The target is YqfC, a sporulation protein from Bacillota, and the sequence used may be just one domain of it.

Target sequence: MDLRRGVSEALDLPKEIMLDLPLISLMGREEITIENHKGILTYGEESIRIGTKAGTLCIRGEDLGLKQLTTDVLVITGKVVALEFLT

The binder is a nanobody of 126 residues, numbered sequentially rather than by an antibody scheme.

Starting sequence: QVQLQESGGGLVQAGGSLTLSCAVSGLISSIDSLGWFRQAPGKEREFVAAIEWDSGRAYYTDSVKGRFTISRDNAKNTVFLQMNSLKPEDTAVYYCAAWPRPGYYSSPNPNGAGYWGQGTQVTVSS

The two are predicted to dock like this:
């Protein structure tokens, strides 16, 4: 509750806090870009798990590939079926 | 086009150390980052460590922090993984991987644009 309540109480969040949140962008169902991630956890052609401040993100699909992997940006390609935040 | 060749795997006792190497050849200027994944039987490939080629900034999965160090030698076009305080749980095939800079995605394979090595076995006996 504290982190969520802190965010909702701020009119203009500090950049450091906002930069911790993942920015997830889809290009159709063929490419996902995750900015400000906390690191990839596992890779498989049908699922990829990524750590984020908002929880573990699971990308499900077919023929998934890692197009780019840096400290700030992760780009995944393939046939995207679902995005799911795990607990 | 880039080729990756791993070396340095083998059998080591728990508590021991091992250094993995990944020699990079081909269009090296196209490479933005390199790293290591590992895969134990029956499991998905797990991220271990990566390094950004230009900055030298490194990052690690939690279970290896403080024990593993990734580094690069620009003169030899080689990335290293120094593994200390090895545990039986570190037993896996270790794969080197590399990812191109933006702008070098001229012909993307829908399954992925990164490059992977063939893997080197690391076995940690207790």

The site is a patch of strands and loops, chiefly target residues Ile40 to Arg49 and Asp63 to Asp72, along with Thr77. The nanobody meets it with its framework and its three variable loops, CDR1, CDR2 and CDR3. Every structure and outcome here is a prediction, and no binding has been measured.

Mutations are always in the binder. Each design is compared with the parent sequence, the best one so far.

## Design 1

Problem: What happens when CDR3 changes tyrosine 105 to tryptophan and asparagine 109 to glycine?

Solution: Predicted affinity rises, and this becomes the parent sequence. Tyr105 rests against target Lys67, whereas the larger tryptophan ring covers Gln68 too. Binder Asp32 gains a hydrogen bond to that glutamine, and position 109 gives up only a faint touch on target Thr77. The broader ring plausibly helps, though the mutations are not tested separately.

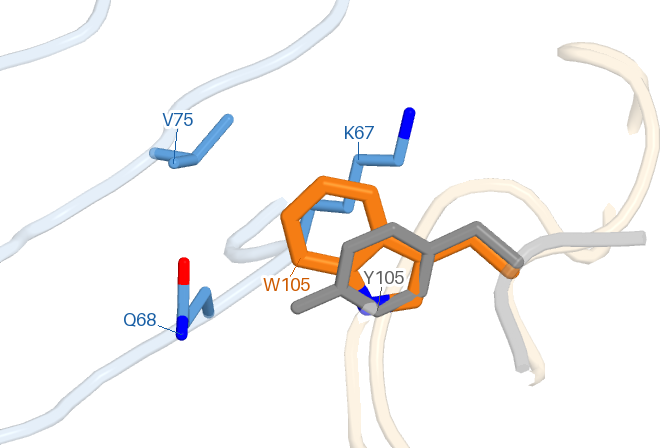
Tyrosine 105 to tryptophan, with the old side chain gray, the new one orange, and target Lys67, Gln68 and Val75 blue. Throughout, dashed lines are the polar contacts of just the one model drawn; the text counts only contacts that most of the models share.

## Design 2

Problem: Does it matter if CDR3 changes arginine 101 to serine?

Solution: The result is a large predicted loss. Neither residue keeps in contact with the target, yet binder Trp105 leaves target Lys67 and Gln68, and binder Asp32 loses its bond to Gln68. The effect seems indirect, perhaps through the shape of this version of the loop.

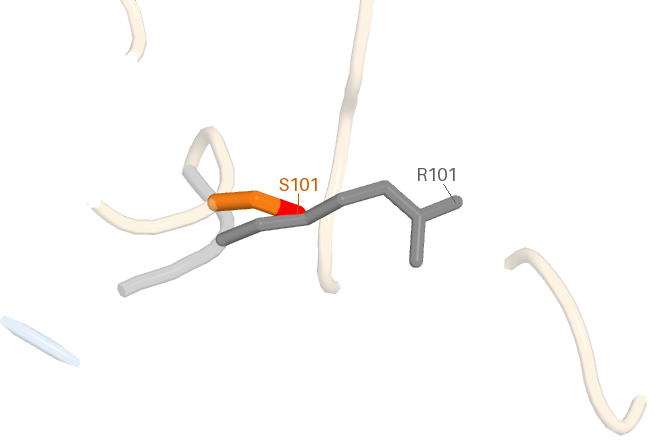
Arginine 101 to serine, with no target residue near enough to draw.

## Design 3

Problem: How does the binder respond to arginine 57 to lysine in CDR2, with glycine 112 to lysine in CDR3?

Solution: Computed binding goes down sharply. Lys57 still lies against target Thr71 but lacks the arginine's hydrogen bond to it. Gly112 skims target Lys67 and Thr77, while Lys112 only grazes Asp63. Binder Asp32 and Trp105 also let go of target Gln68, so either mutation could be responsible.

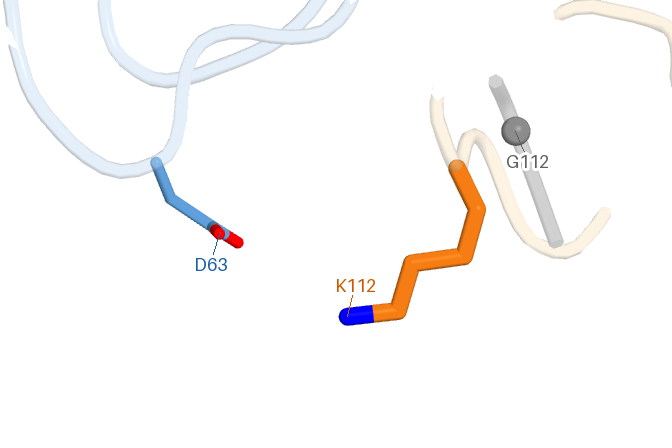
Glycine 112 to lysine, beside target Asp63.

## Design 4

Problem: What follows from aspartate 32 to threonine and serine 33 to glutamate in CDR1, plus tryptophan 105 to tyrosine and glycine 112 to serine in CDR3?

Solution: This is a much poorer predicted binder. Target Gln68 loses both the hydrogen bond from position 32 and the cover of the ring at 105. Glu33 bonds to the backbone of target Thr70, where serine bonds to that of Leu69, and Ser112 has no lasting contact. Framework Phe37 and Phe47 come away from Leu69, suggesting a disturbed hydrophobic center.

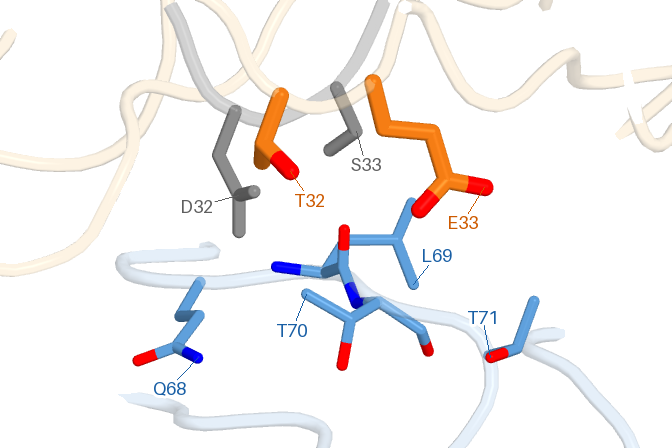
Serine 33 to glutamate and aspartate 32 to threonine, near target Gln68, Leu69, Thr70 and Thr71.

## Design 5

Problem: What about tyrosine 59 to phenylalanine in CDR2, with arginine 101 to serine, glycine 103 to glutamate and alanine 113 to glycine in CDR3?

Solution: Together they are predicted to improve binding, and all enter the parent sequence. Tyr59 lies against target Thr70 and Thr71; phenylalanine, lacking the polar hydroxyl, also reaches hydrophobic Leu69. Gly113 trades alanine's contact with target Gly65 for light touches nearby, and positions 101 and 103 stay off the target. No single mutation can take the credit, but Ser101, costly in design 2, is evidently tolerable in this company.

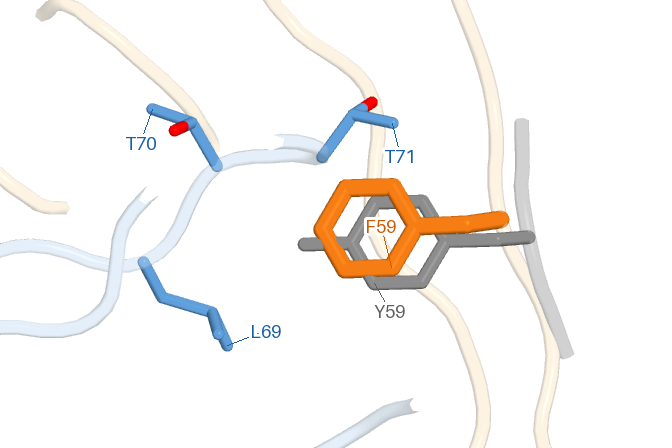
Tyrosine 59 to phenylalanine, beside target Leu69, Thr70 and Thr71.

## Design 6

Problem: What does glycine 114 to tyrosine do in CDR3?

Solution: Predicted affinity falls steeply. Gly114 forms a backbone-to-backbone hydrogen bond with target Leu66. Tyrosine bonds to target Tyr43 and presses against Gly65 and Leu66, but that backbone pairing disappears. The close approach of the two chains probably leaves little room for a bulky side chain.

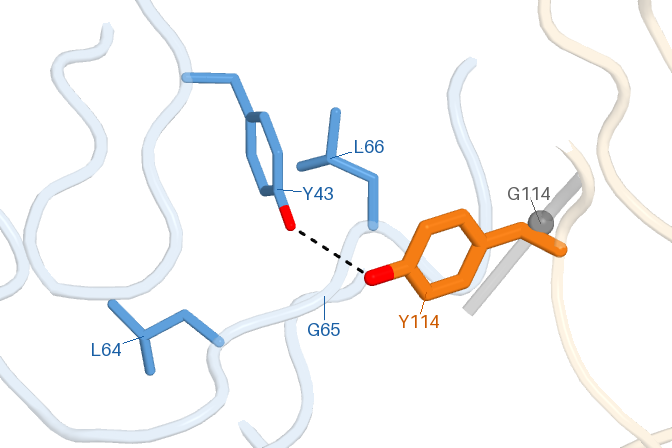
Glycine 114 to tyrosine, among target Tyr43, Leu64, Gly65 and Leu66.

## Design 7

Problem: Suppose CDR2 takes glutamate 52 to aspartate, arginine 57 to glutamine and phenylalanine 59 to leucine, while CDR3 takes glycine 113 to glutamate. What results?

Solution: The predicted loss is large. Asp52 keeps the hydrogen bonds to target Thr71, but neutral Gln57 cannot keep arginine's salt bridge with Asp72. Leu59 leaves target Leu69 and Thr70 and touches Lys38, while Glu113 meets Gly65. Framework Phe47 loses its backbone bond to target Leu41, and Glu44 its salt bridge with Arg49, so the disruption spreads beyond the loops.

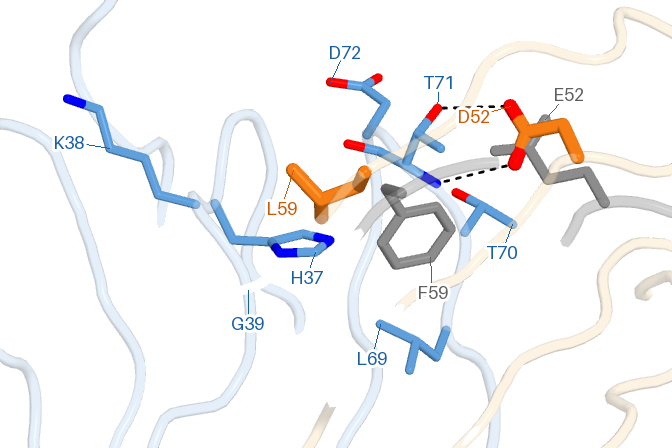
Phenylalanine 59 to leucine and glutamate 52 to aspartate, near target Lys38 and Leu69 to Asp72.

## Design 8

Problem: What comes of glutamate 52 to leucine, phenylalanine 59 to tyrosine, asparagine 111 to aspartate and glycine 112 to threonine?

Solution: Computed binding drops greatly, and the binder cannot be placed reliably. In the parent sequence, Glu52 hydrogen-bonds to target Thr71, which leucine's side chain cannot do. Binder Asn111 bonds to target Glu45 and lies against Asp63, an acidic setting that may repel aspartate. Without a trustworthy structure, these explanations remain conjecture.

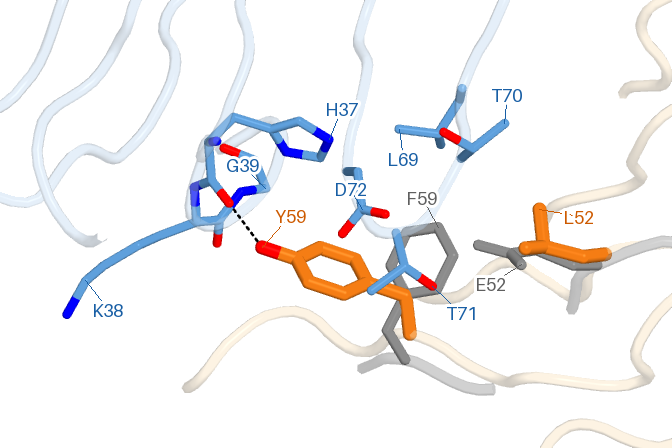
Phenylalanine 59 to tyrosine and glutamate 52 to leucine, near target Lys38 and Leu69 to Asp72.

## Design 9

Problem: How does CDR3 fare with tryptophan 99 to leucine and tryptophan 105 to glutamine?

Solution: The pair is predicted to impair binding severely, and the binder's position becomes uncertain. In the parent sequence, Trp99 spans target Leu66 to Leu69 and hydrogen-bonds to the Leu66 backbone, while Trp105 covers Lys67 and Gln68. The smaller replacements presumably cannot supply that much surface, and leucine has no side-chain donor.

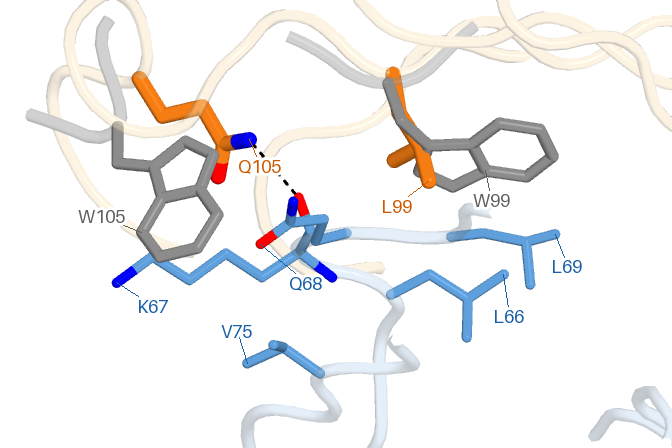
Tryptophan 99 to leucine and tryptophan 105 to glutamine, along target Leu66 to Leu69.

## Design 10

Problem: What is the effect of serine 33 to threonine in CDR1?

Solution: Predicted affinity is essentially unchanged, and the parent sequence stays. Threonine keeps the hydrogen bond to the backbone of target Leu69 and adds contact with that residue. Binder Asp32, however, loses its bond to target Gln68, so the effects may cancel.

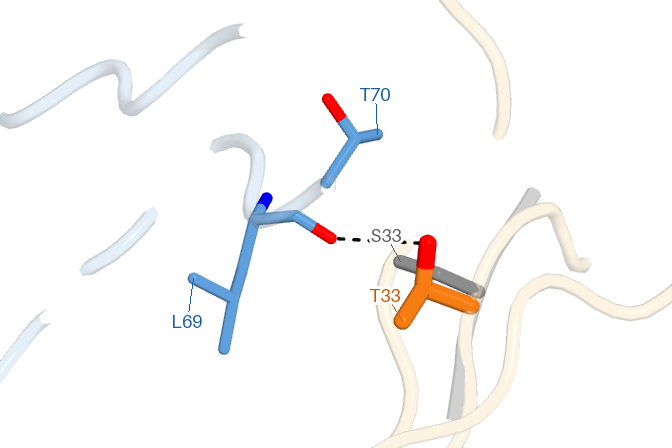
Serine 33 to threonine, beside target Leu69 and Thr70.

## Design 11

Problem: What if phenylalanine 59 to tyrosine and asparagine 111 to aspartate are made on their own?

Solution: The design is a poorer predicted binder. Tyr59 keeps the ring's contacts and adds a hydrogen bond to the backbone of target Thr70. Asp111, though, loses all of asparagine's contacts, with target Glu45, Asp63, Leu64 and Thr77. A negative charge beside acidic residues is the likelier cause, although it is not isolated.

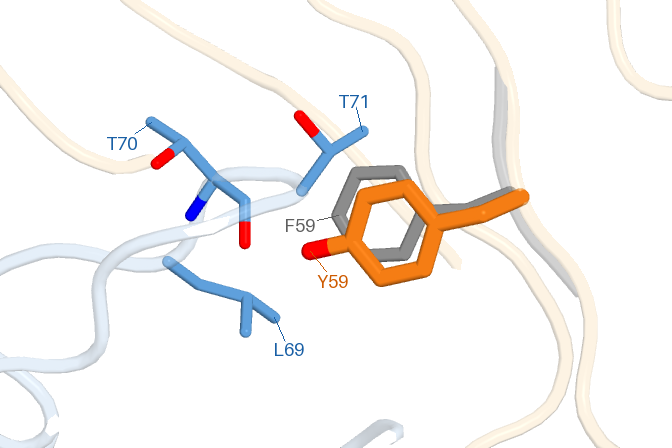
Phenylalanine 59 to tyrosine, next to target Leu69, Thr70 and Thr71.

## Design 12

Problem: Where do aspartate 32 to serine, phenylalanine 59 to tyrosine, tryptophan 105 to arginine and glycine 113 to leucine lead?

Solution: They bring a large predicted loss. Ser32 drops the bond to target Gln68, and Tyr59 retains only Thr71. Arg105 leaves target Lys67 and Gln68, possibly repelled by the lysine's like charge. Leu113 meets target Gly65, but framework Phe37 loses Leu66 and Glu44 loses its salt bridge with Arg49.

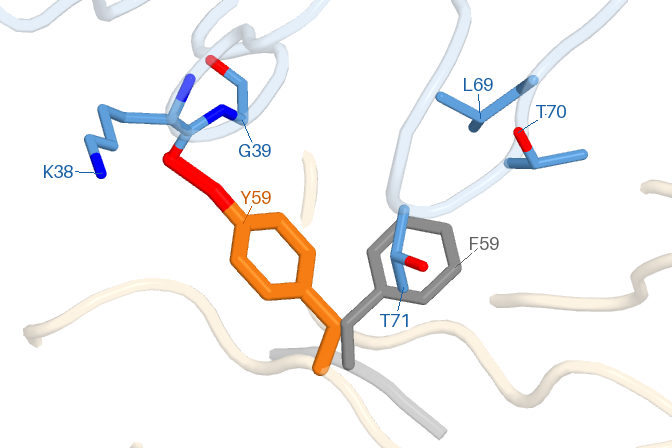
Phenylalanine 59 to tyrosine, near target Lys38, Gly39, Leu69, Thr70 and Thr71.

## Design 13

Problem: What does serine 29 to phenylalanine do in CDR1?

Solution: Computed binding goes up, and Phe29 joins the parent sequence. Neither residue holds a contact with the target. Elsewhere, binder Glu52 settles against target Thr71 and Asn111 against Leu64, while binder Arg45 and Trp99 ease away from Tyr43 and Gln68, respectively. These mixed shifts do not clearly explain the gain.

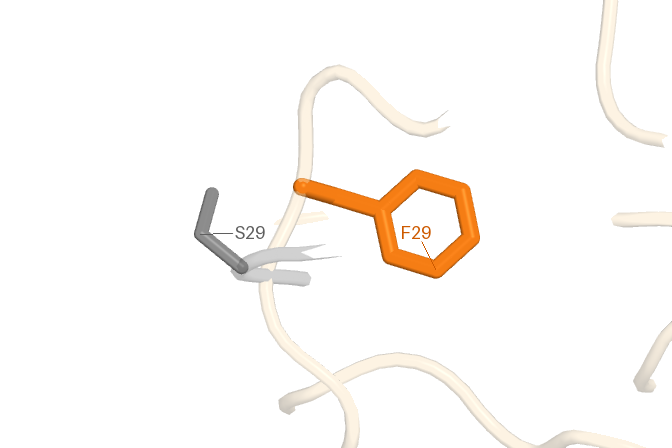
Serine 29 to phenylalanine, with the old binder overlaid on the new pose and no target residue close enough to show.

## Design 14

Problem: How do glutamate 52 to glycine, phenylalanine 59 to tyrosine, asparagine 111 to serine and glycine 113 to threonine act together?

Solution: Predicted affinity falls a long way. Gly52 forfeits the hydrogen bonds to target Thr71, and Ser111 those to Glu45 and the Leu64 backbone. Tyr59 keeps only Thr71, and binder Arg57 loses its bonds to Thr71 and Asp72. Thr113 rests against target Gly65 and Leu66, apparently too little to offset the missing polar contacts.

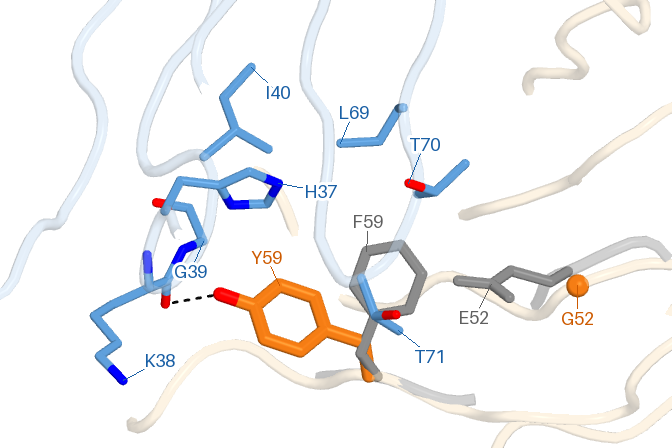
Phenylalanine 59 to tyrosine and glutamate 52 to glycine, near target Lys38 and Leu69 to Thr71.

## Design 15

Problem: What happens with phenylalanine 59 to tyrosine, glutamate 103 to serine, tryptophan 105 to tyrosine and proline 108 to leucine?

Solution: This design is a far poorer predicted binder. Tyr59 swaps packing against target Leu69 for a bond to its backbone, and Tyr105 merely brushes Lys67. Positions 103 and 108 stay off the target, although replacing a proline could reshape CDR3. Binder Asn111 loses target Asp63 and Leu64, and binder Glu52 sits near the like charge of target Asp72.

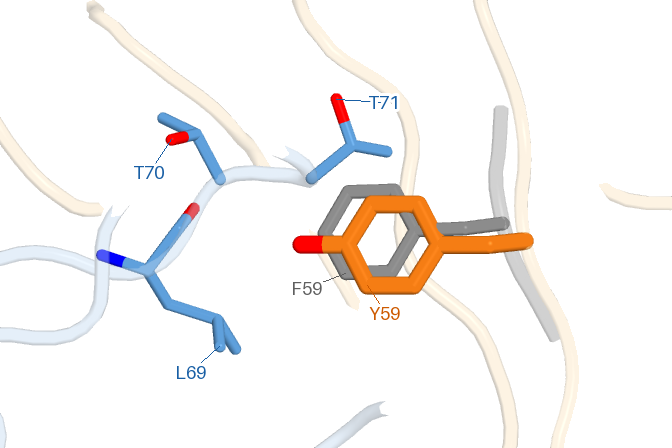
Phenylalanine 59 to tyrosine, alongside target Leu69, Thr70 and Thr71.

## Design 16

Problem: What is the result of aspartate 32 to glycine, phenylalanine 59 to serine, tryptophan 99 to valine and glycine 112 to aspartate?

Solution: These mutations are predicted to impair binding greatly. Gly32 cannot keep the bond to target Gln68, and Ser59 only grazes Thr71. Val99 still touches target Leu66 to Leu69 but lacks tryptophan's bond to the Leu66 backbone. Asp112 makes only faint contacts, and binder Asn111 loses target Glu45. The losses probably accumulate.

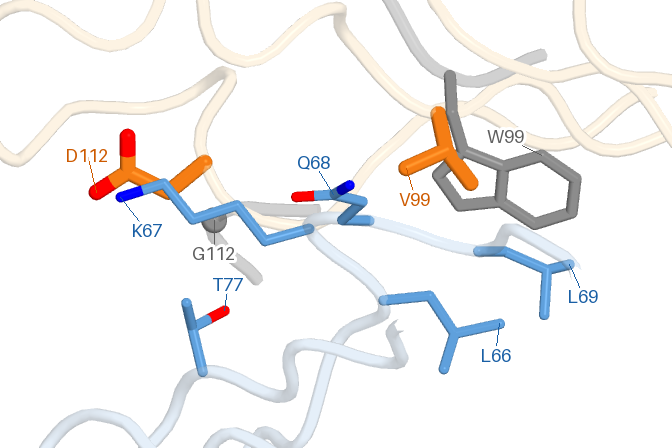
Tryptophan 99 to valine and glycine 112 to aspartate, near target Leu66 to Leu69 and Thr77.

## What the predictions favor

The best overall is design 13, which carries the mutations of designs 1 and 5 plus Phe29. It is a far better predicted binder than the start, with a confidently modelled interface.

Final sequence: QVQLQESGGGLVQAGGSLTLSCAVSGLIFSIDSLGWFRQAPGKEREFVAAIEWDSGRAFYTDSVKGRFTISRDNAKNTVFLQMNSLKPEDTAVYYCAAWPSPEYWSSPGPNGGGYWGQGTQVTVSS

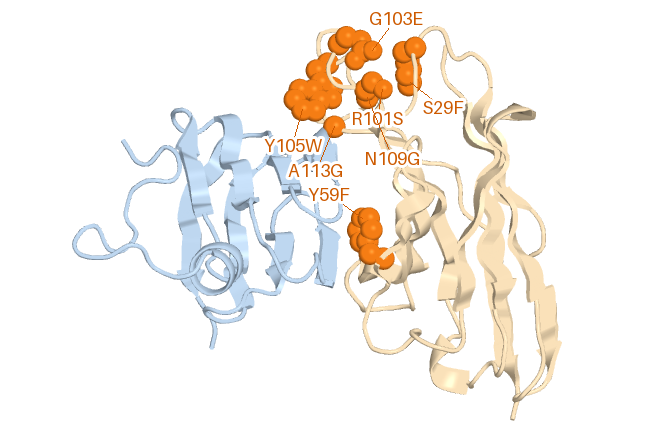
The final complex, with the target pale blue, the binder pale orange, and side chains that differ from the start as orange spheres.

The predictions favor aromatic side chains around the target's hydrophobic Ile40, Tyr43, Leu66 and Leu69, supplied by binder Phe37, Phe47, Phe59, Trp99 and Trp116. Binder Trp105 extends that cover over target Lys67 and Gln68. Backbone hydrogen bonds join binder Arg45, Phe47 and Gly114 to target Tyr43, Leu41 and Leu66, respectively.

Around this center, they favor matched polar groups. Binder Asp32 meets target Gln68, and a small hydroxyl side chain at 33 meets the Leu69 backbone. Binder Glu52 and Arg57 hold target Thr71, with salt bridges from Arg57 to target Asp72 and from binder Glu44 to target Arg49. Neutral Asn111 suits the target's acidic Glu45 and Asp63.

The clearest thing to avoid is bulk at binder position 114. Smaller residues at 59, 99 or 105, a negative charge at 111, and replacements for the glycines at 112 and 113 also look unfavorable, though that evidence comes from combined mutations. Positions off the interface, such as 29 and 101, can still shift predicted affinity and are best judged in their own sequence context.